# Substitutions in a minibinder against a Bacteroidales immunity protein 40 domain

The target is an immunity protein 40 domain-containing protein from Bacteroidales, and the sequence used here may be just one domain of it.

Target sequence: MEIEKAIKETGINRYYSLKDLYGYENDTFVFPKEEAIKIINFLREDFFPVTGLSLWILNGNDCKVGCAWWHCDEIENENPYSHLKRSCDTAIKYIEDITDDSQKDNFLWEIDFSRMKA

The site is a stretch of β-strands with neighboring loops and helices. The target presents Trp69 and His71 on one strand, a hydrophobic patch made of Leu55, Ile57 and Phe107, and scattered charges including Lys64, Asp100 and Glu110. The binder has 94 residues and meets this surface with its second helix, several strands and the loops between them.

Starting binder: MTKEEKLKKVKKYLKEEYGIDADVVDADGKSVDEKKKLGRSGKSFQNSDEAKEAIEKLNVKKAIIDTSDNEYGIGTAVLVDENGKKYNLPIKYQ

The two are predicted to dock like this:
Amino acid sequence: MEIEKAIKETGINRYYSLKDLYGYENDTFVFPKEEAIKIINFLREDFFPVTGLSLWILNGNDCKVGCAWWHCDEIENENPYSHLKRSCDTAIKYIEDITDDSQKDNFLWEIDFSRMKA
Amino acid sequence: MTKEEKLKKVKKYLKEEYGIDADVVDADGKSVDEKKKLGRSGKSFQNSDEAKEAIEKLNVKKAIIDTSDNEYGIGTAVLVDENGKKYNLPIKYQ
């Protein structure tokens, strides 16, 4: 599943391209706090665990890397549904813990995810 | 704030909040991909209580932090214990 499907299905209208903001070769989308949480909720419902988060900081028409990284790997012998729930729930909590209300619009989240294993 | 001042604040924060007395080194100058790989190299904690409990049992020798382009004093400290094992600790040092 491509991130563009999640954008379409959640109906969010505020998101940014790192190709545009930073000059990445590939399209990579980043989201403010509220939009990121909506995307993660969609990923959880569609069975896509969140494997990593990276912070970017919006600065006008460009951005810079925000020095905050998070990941959530599978635990040995973990039920795939447990990893799905744990990764998505703790990703949301991490975004909430890092992002003060004053930064909710300029802290942008890059979300790495994978398809849940059968 | 200068890189040196940021590193000093990180060292103070780690000492005061976690009792960590470690050498703090800067990851500034690494590519974004190298920083992501570093930030994923350590064991990730689910919450702050888990982190504090685990850290009490560790002998942390080094902490790696990226000071570049961060006016908000937040980030991920990669802790390295006496055996070379790595742990990812979210911090707010300002």
């Amino acid at each position: 599943m491509e991130i563009e499907k999640a954008i379409k299905e959640t109906g969010i209208n505020r998101y940014y391209s790192l190709k545009d903001l930073y000059g990445y070769e590939n399209d990579t989308f980043v989201f403010p706090k509220e939009e990121a949480i909506k995307i993660i909720n969609f990923l959880r419902e569609d069975f896509f665990p969140v494997t990593g988060l990276s912070l970017w900081i919006l600065n006008g028409n460009d951005c810079k890397v925000g020095c905050a990284w998070w990941h959530c790997d599978e635990i040995e012998n973990e039920n795939p549904y447990s990893h799905l729930k744990r990764s998505c729930d703790t990703a949301i909590k991490y975004i909430e813990d890092i992002t003060d209300d004053s930064q909710k619009d300029n802290f942008l989240w890059e979300i790495d995810f994978s398809r849940m294993k059968a | 704030m200068t890189k040196e001042e940021k590193l000093k604040k990180v060292k103070k924060y780690l000492k005061e909040e976690y009792g960590i007395d470690a050498d703090v080194v800067d990851a500034d100058g690494k590519s974004v991909d190298e920083k992501k790989k570093l930030g994923r190299s350590g064991k990730s904690f689910q919450n702050s209580d888990e982190a504090k409990e685990a850290i009490e049992k560790l002998n942390v020798k080094k902490a790696i932090i990226d000071t570049s382009d961060n006016e908000y004093g937040i980030g991920t400290a990669v802790l390295v214990d006496e055996n070379g094992k790595k742990y990812n600790l979210p911090i707010k040092y300002q």

Every structure and every effect on binding described here comes from computation, so each is a plausible estimate and none is a measurement. Each mutant is compared with the parent, meaning the best design up to that point, and all substitutions are in the binder.

## Arginine 40 to lysine and threonine 76 to phenylalanine

Changing arginine 40 to lysine and threonine 76 to phenylalanine gives a poorer predicted binder. In the parent, Arg40 in the second helix rests against the target's His71 and hydrogen-bonds to it through the backbone. Thr76, on the third strand, pairs backbone to backbone with the target's Cys67 and bonds to the main chain of Trp69.

The mutant cannot be placed reliably on the target. A phenyl ring may fit badly so close to the target's backbone, but either substitution could be responsible.

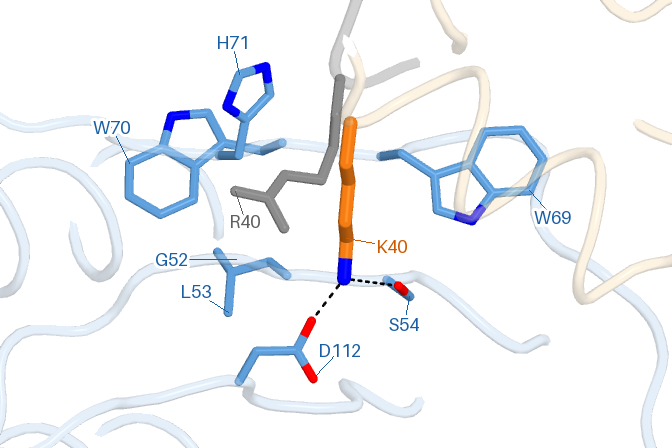
Arginine 40 to lysine, with the old side chain in gray, the new one in orange and target residues, including Trp69, His71 and Asp112, in blue. Here and below, any dashes link polar atoms that lie close in one sampled model; some don't hold up in repeat predictions, and the text doesn't count them.

## Asparagine 70 to histidine

With asparagine 70 changed to histidine, computed binding goes down. This loop residue only grazes the target's Gly66 and Cys67, yet the mutant has no dependable docked structure. Such light contact does not explain the loss, though the loop may need asparagine to hold its shape. The parent stays.

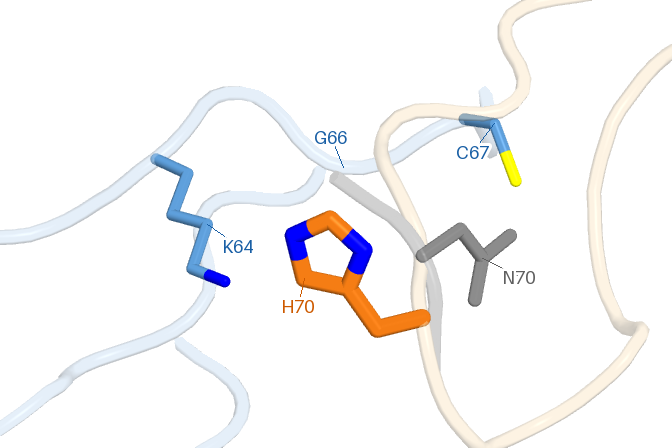
Asparagine 70 to histidine, with the target's Lys64, Gly66 and Cys67.

## Lysine 36 to methionine and arginine 40 to glutamine

The pairing of lysine 36 to methionine with arginine 40 to glutamine is computed to be unfavorable. The parent's Lys36 lies against the target's Trp69, hydrogen-bonds to Tyr24 and forms a salt bridge with Glu110. Methionine could keep the packing but neither polar interaction, and glutamine removes another positive charge one helical turn away. No convincing complex emerges, plausibly because this acidic part of the target prefers a basic helix.

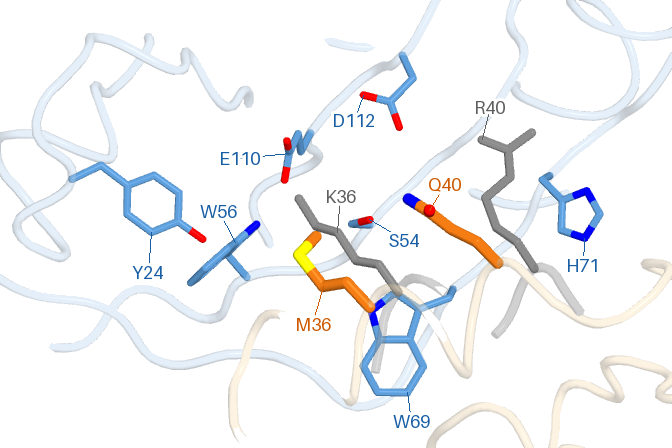
Lysine 36 to methionine and arginine 40 to glutamine, with target residues including Tyr24, Trp69, His71, Glu110 and Asp112.

## Lysine 35 to arginine

Changing lysine 35 to arginine brings a large predicted gain. Lys35, in the second helix, lies on the target's Trp69, whereas the arginine rests against Val65. Elsewhere, the binder's Ser44 picks up main-chain hydrogen bonds with the target's Asp73, and its Ile74 reaches Ile98, although Thr76 gives up its backbone pairing with Cys67.

Since the charge is unchanged, I suspect that the longer, flat-ended side chain lets the whole binder seat differently. This mutant becomes the parent.

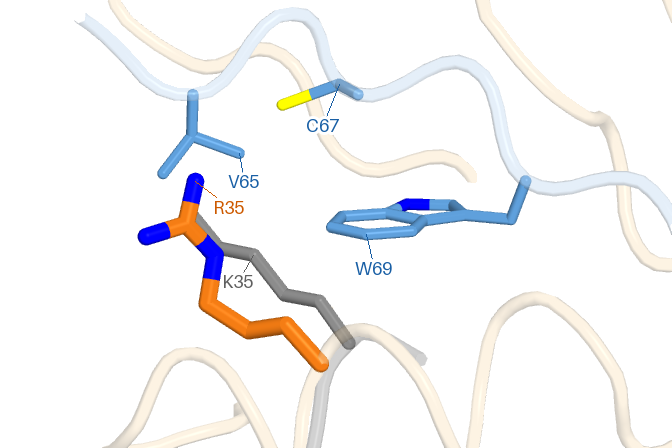
Lysine 35 to arginine, with the target's Val65, Cys67 and Trp69.

## Glycine 39 to valine and tyrosine 72 to phenylalanine

A predicted loss follows from glycine 39 to valine together with tyrosine 72 to phenylalanine. Glycine hardly meets the target's Trp69, while valine packs against it and makes a backbone hydrogen bond to His71. The neighboring Arg40, however, lets go of the target's strand from Gly52 to Ser54.

In the loop, Phe72 keeps the tyrosine's packing with the target's Ile57, Gln103 and Phe107 but lacks the hydroxyl that bonds to Asn106. The cost could lie there or in putting a β-branched residue into a helix.

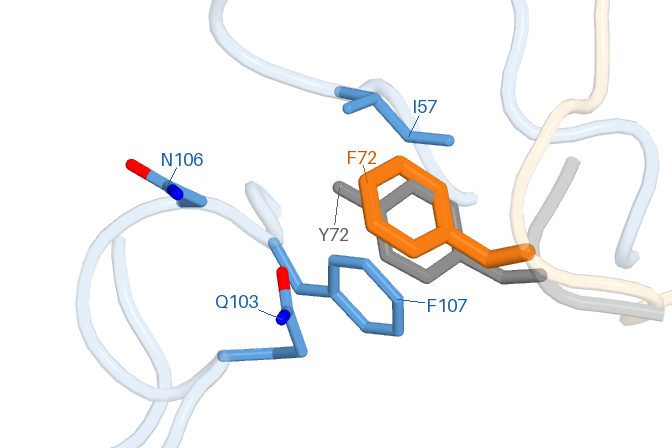
Tyrosine 72 to phenylalanine, with the target's Ile57, Gln103, Asn106 and Phe107.

## Aspartate 69 to glutamine

Aspartate 69 to glutamine makes a much poorer predicted binder. Both side chains lie against the target's Lys64 from a binder loop, but glutamine has no negative charge to complement it. Farther off, the binder's Ser44 trades its bonds with Asp73 for one to the His71 backbone, and its Asn88 stops packing against His71. Weaker attraction to the lysine may contribute, although no salt bridge is modelled for the aspartate.

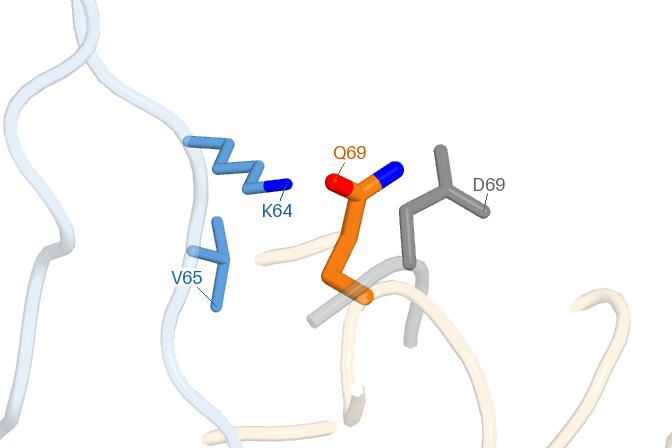
Aspartate 69 to glutamine, with the target's Lys64 and Val65.

## Glutamine 46 to isoleucine and isoleucine 74 to leucine

Computed binding drops sharply on changing glutamine 46 to isoleucine and isoleucine 74 to leucine. The parent's Gln46 extends from a loop to the target's Ile75 and Arg86, and its Ile74, on the third strand, nestles among Leu55, Ile98 and Phe107.

The mutant's position on the target is uncertain. Leucine is just as hydrophobic, but it branches differently and favors strands less, so shape may matter here. Losing the polar glutamine beside an arginine could also be the cause.

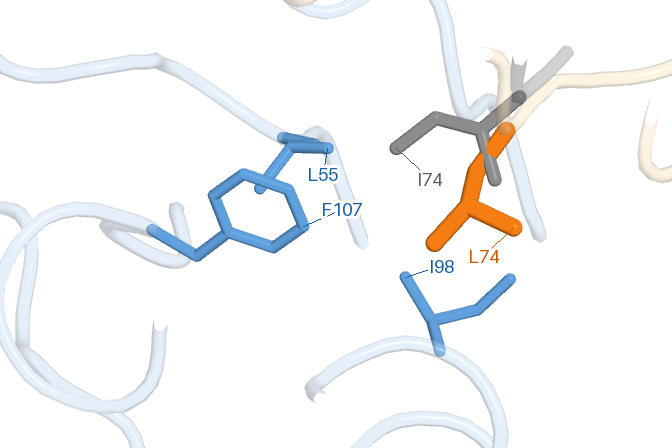
Isoleucine 74 to leucine, with the mutant laid onto the parent's pose beside the target's Leu55, Ile98 and Phe107.

## Arginine 40 to lysine and isoleucine 74 to asparagine

Combining arginine 40 to lysine with isoleucine 74 to asparagine is a large predicted loss. In this parent, Arg40 touches the target's Gly52 and His71, hydrogen-bonds to Ser54 and the backbones of Leu53 and Trp70, and forms a salt bridge with Asp112. Lysine keeps the charge but cannot spread its hydrogen bonds as a guanidinium group does. Asn74, meanwhile, would put an amide into a hydrophobic patch. Either could account for the absence of a credible complex.

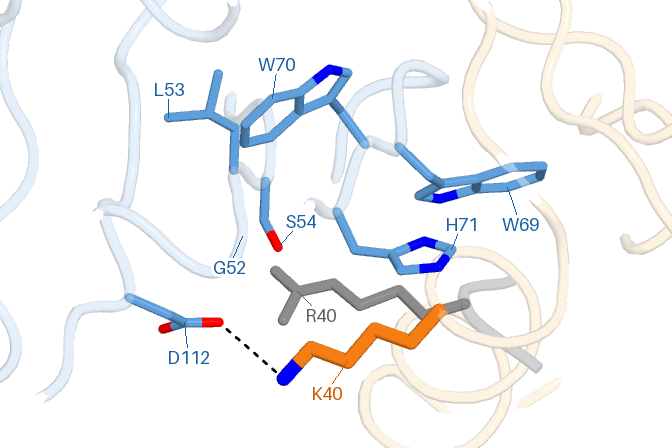
Arginine 40 to lysine, with target residues including Leu53, Ser54, Trp70, His71 and Asp112.

## Glycine 42 to threonine and serine 68 to alanine

Glycine 42 to threonine plus serine 68 to alanine is computed to be strongly unfavorable. Both are loop positions: Gly42 bonds through its backbone to the target's His71, and Ser68 only brushes Val65 and Cys67. The mutant does not dock with any certainty. Glycine may allow a turn that threonine cannot follow, although the serine's part is not tested separately.

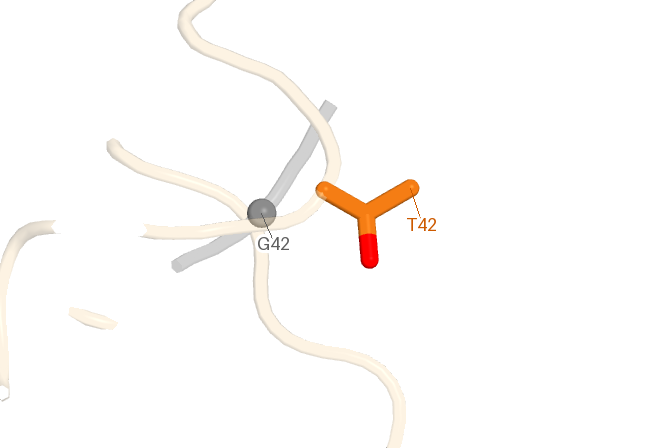
Glycine 42 to threonine, with no target residue near enough to be drawn.

## Arginine 40 to tryptophan and threonine 76 to isoleucine

Changing arginine 40 to tryptophan and threonine 76 to isoleucine sends computed binding far down. Tryptophan cannot reproduce the arginine's salt bridge with the target's Asp112 or its spread of hydrogen bonds. Isoleucine keeps threonine's branching but lacks the hydroxyl, at a position that packs against the target's Trp69 and bonds to its backbone. With no trustworthy complex to inspect, I can only infer that at least one of these positions needs its polar group.

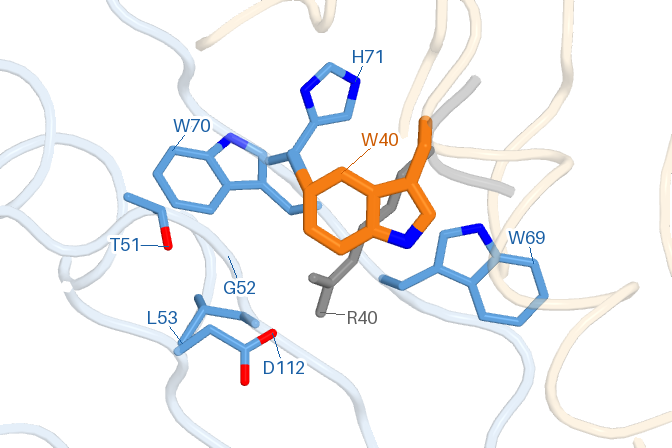
Arginine 40 to tryptophan, with target residues including Gly52, Leu53, Trp70, His71 and Asp112.

## Valine 32 to methionine

Valine 32 to methionine alone yields a far poorer predicted binder. From the second helix, valine fits against the target's Tyr22, Trp56 and Val65. Methionine keeps Trp56 and Val65 but exchanges Tyr22 for Ser54.

Along the same helix, Lys36 comes off the target's Trp69, and Arg40 leaves Gly52 and Leu53. New hydrogen bonds, including one from the binder's Arg35 to the target's Gly66 backbone, do not compensate. The longer side chain probably shifts a helix that sits better on a compact one.

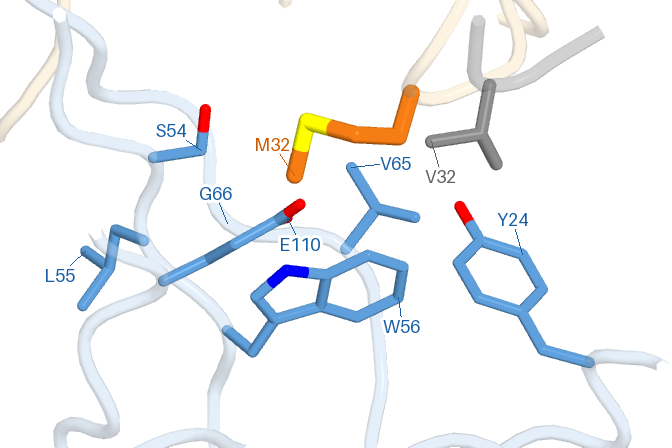
Valine 32 to methionine, with target residues including Ser54, Trp56 and Val65.

## Glycine 39 to alanine and threonine 67 to serine

The mutant with glycine 39 to alanine and threonine 67 to serine is a better predicted binder. Ala39 sets its methyl group against the target's Trp69, which glycine scarcely reaches. In the loop, Ser67 lightly touches the target's Cys67, where threonine has no consistent contact.

The binder's Arg35 and Asp66 also close in on Trp69, while Arg40 gives up hydrogen bonds to Leu53, Ser54 and His71. Alanine suits a helix and may add packing without valine's bulk, but the serine could share the credit. Both substitutions pass into the new parent.

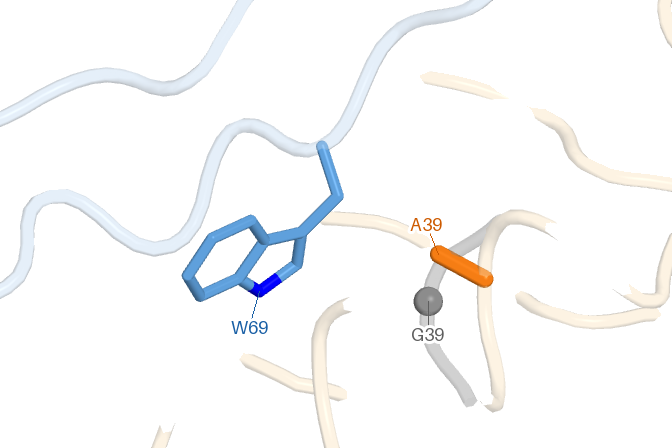
Glycine 39 to alanine, with the target's Trp69.

## Aspartate 69 to glutamine in the Ala39, Ser67 parent

In this background, aspartate 69 to glutamine is a predicted loss. Aspartate now only skims the target's Lys64, and glutamine skims Lys64 and Val65. The binder's Arg35 and Asp66 lose their packing with the target's Trp69, and Ile74 loses Ala68. Arg40 regains its bonds to Leu53 and Ser54, but that is not enough. The aspartate seems to act indirectly, through its charge or the shape of its loop.

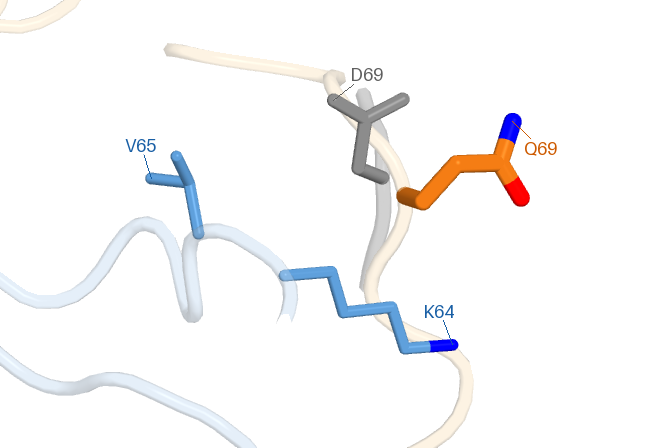
Aspartate 69 to glutamine in the Ala39, Ser67 parent, with the target's Lys64 and Val65.

## Serine 68 to valine and threonine 76 to methionine

Serine 68 to valine with threonine 76 to methionine is computed to be highly unfavorable. Val68 loses the serine's faint contact with the target's Cys67. In this parent, Thr76 again pairs with the Cys67 backbone and also bonds to the main chain of Cys67 and Trp69. Methionine keeps only the packing against Trp69.

The binder's Arg35, Gln46 and Asp66 also slip off Trp69, Arg86 and Cys67, respectively. Loss of the threonine's hydrogen bonds is the likelier cause, though the two substitutions are not separated.

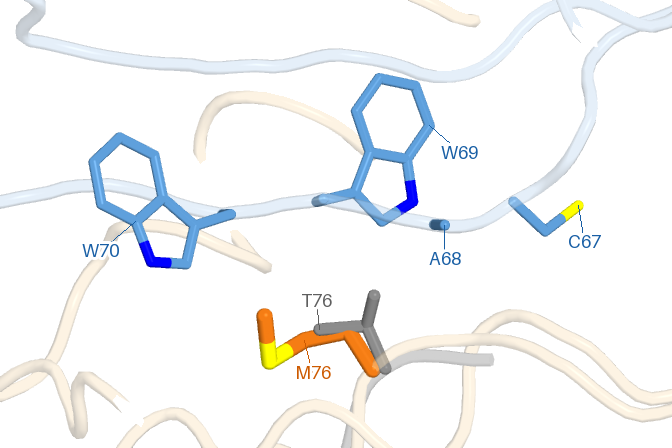
Threonine 76 to methionine, with the target's Cys67, Ala68, Trp69 and Trp70.

## Lysine 62 to asparagine and aspartate 69 to glutamine

Computed binding falls steeply with lysine 62 to asparagine and aspartate 69 to glutamine. Position 62, on the second strand, has no lasting target contact with either residue. Gln69 lies more fully against the target's Lys64 than aspartate does, but the binder's Asp66 loses its bond to Trp69, Ile74 leaves Ala68, and Thr76 loses a bond to the Cys67 backbone. Gln69 alone costs less in this parent, so Asn62 appears to add to the loss, perhaps through the binder's own fold.

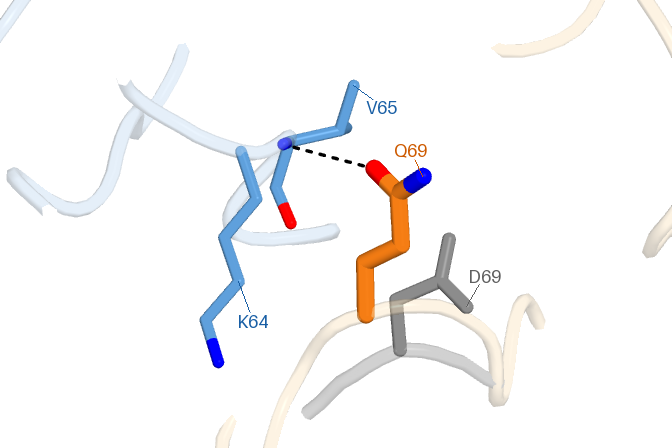
Aspartate 69 to glutamine, with the target's Lys64 and Val65.

## Lysine 43 to glutamate

Lysine 43 to glutamate produces a poorer predicted binder. The loop lysine sits at the fringe of the target's His71 and Asp73, and glutamate retains only the slight touch on His71. Next door, the binder's Ser44 loses all its hydrogen bonds with Asp73 and bonds to the His71 backbone instead. Repulsion between the carboxylates probably pushes the loop away.

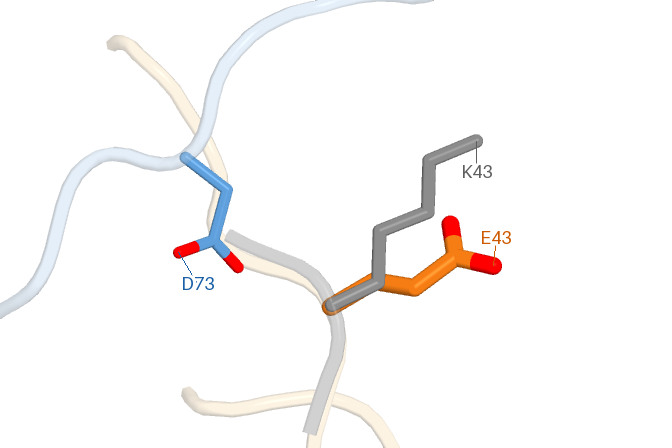
Lysine 43 to glutamate, with the target's Asp73.

## Glycine 29 to asparagine and aspartate 33 to glutamate

Changing glycine 29 to asparagine and aspartate 33 to glutamate leaves computed binding essentially unchanged. Loop position 29 makes no regular contact with the target either way, and Glu33 in the second helix keeps the aspartate's hydrogen bond to the target's Tyr24. The binder's Tyr72 regains its bond to Asn106 without a clear benefit, and the parent is retained.

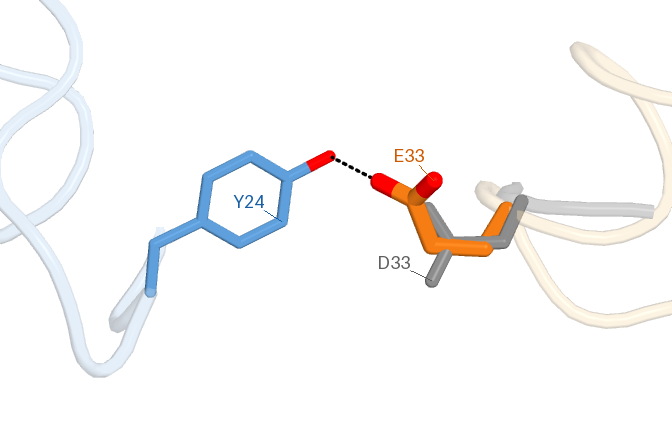
Aspartate 33 to glutamate, with the target's Tyr24.

## What the target wants from a binder

The best design carries lysine 35 to arginine, glycine 39 to alanine and threonine 67 to serine. It is a much better predicted binder than the start, and its interface is modelled with confidence.

Final binder: MTKEEKLKKVKKYLKEEYGIDADVVDADGKSVDERKKLARSGKSFQNSDEAKEAIEKLNVKKAIIDSSDNEYGIGTAVLVDENGKKYNLPIKYQ

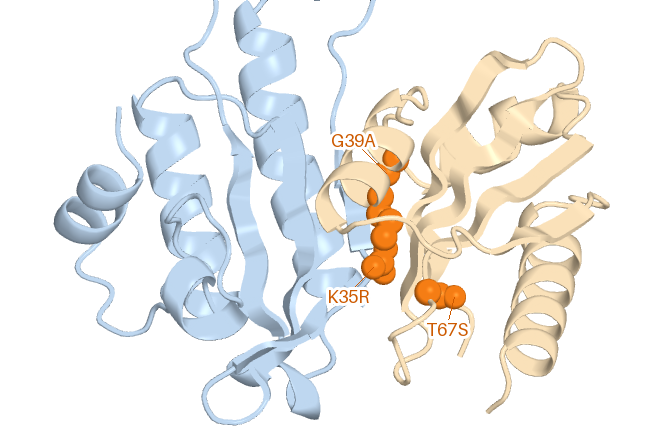
The final complex, with the target in pale blue, the binder in pale orange and the side chains that differ from the start as orange spheres.

The predictions favor a binder that surrounds the target's Trp69, here with Arg35, Lys36, Ala39, Asp66 and Thr76. On the binder's helix, they favor arginine at 35, a compact valine at 32 for the target's Tyr22, Trp56 and Val65, a small side chain at 39, and basic residues at 36 and 40 facing Glu110 and Asp112. Either acidic residue appears acceptable at 33.

On the binder's third strand, the preferred arrangement has Thr76 bonding to the target's backbone and Ile74 filling the patch at Leu55, Ile98 and Phe107, with the Tyr72 ring beside it. Positions 36, 39, 40, 42, 72, 74 and 76 are only changed in pairs, so their individual preferences remain inferences.

In the binder's loops, the predictions favor keeping Asp69 and Asn70, along with Gly42 and Ser44 against the target's His71 and Asp73. They argue against methionine at 32, a negative charge at 43 and nonpolar replacements for Thr76, and they suggest care even with loop residues that hardly touch the target.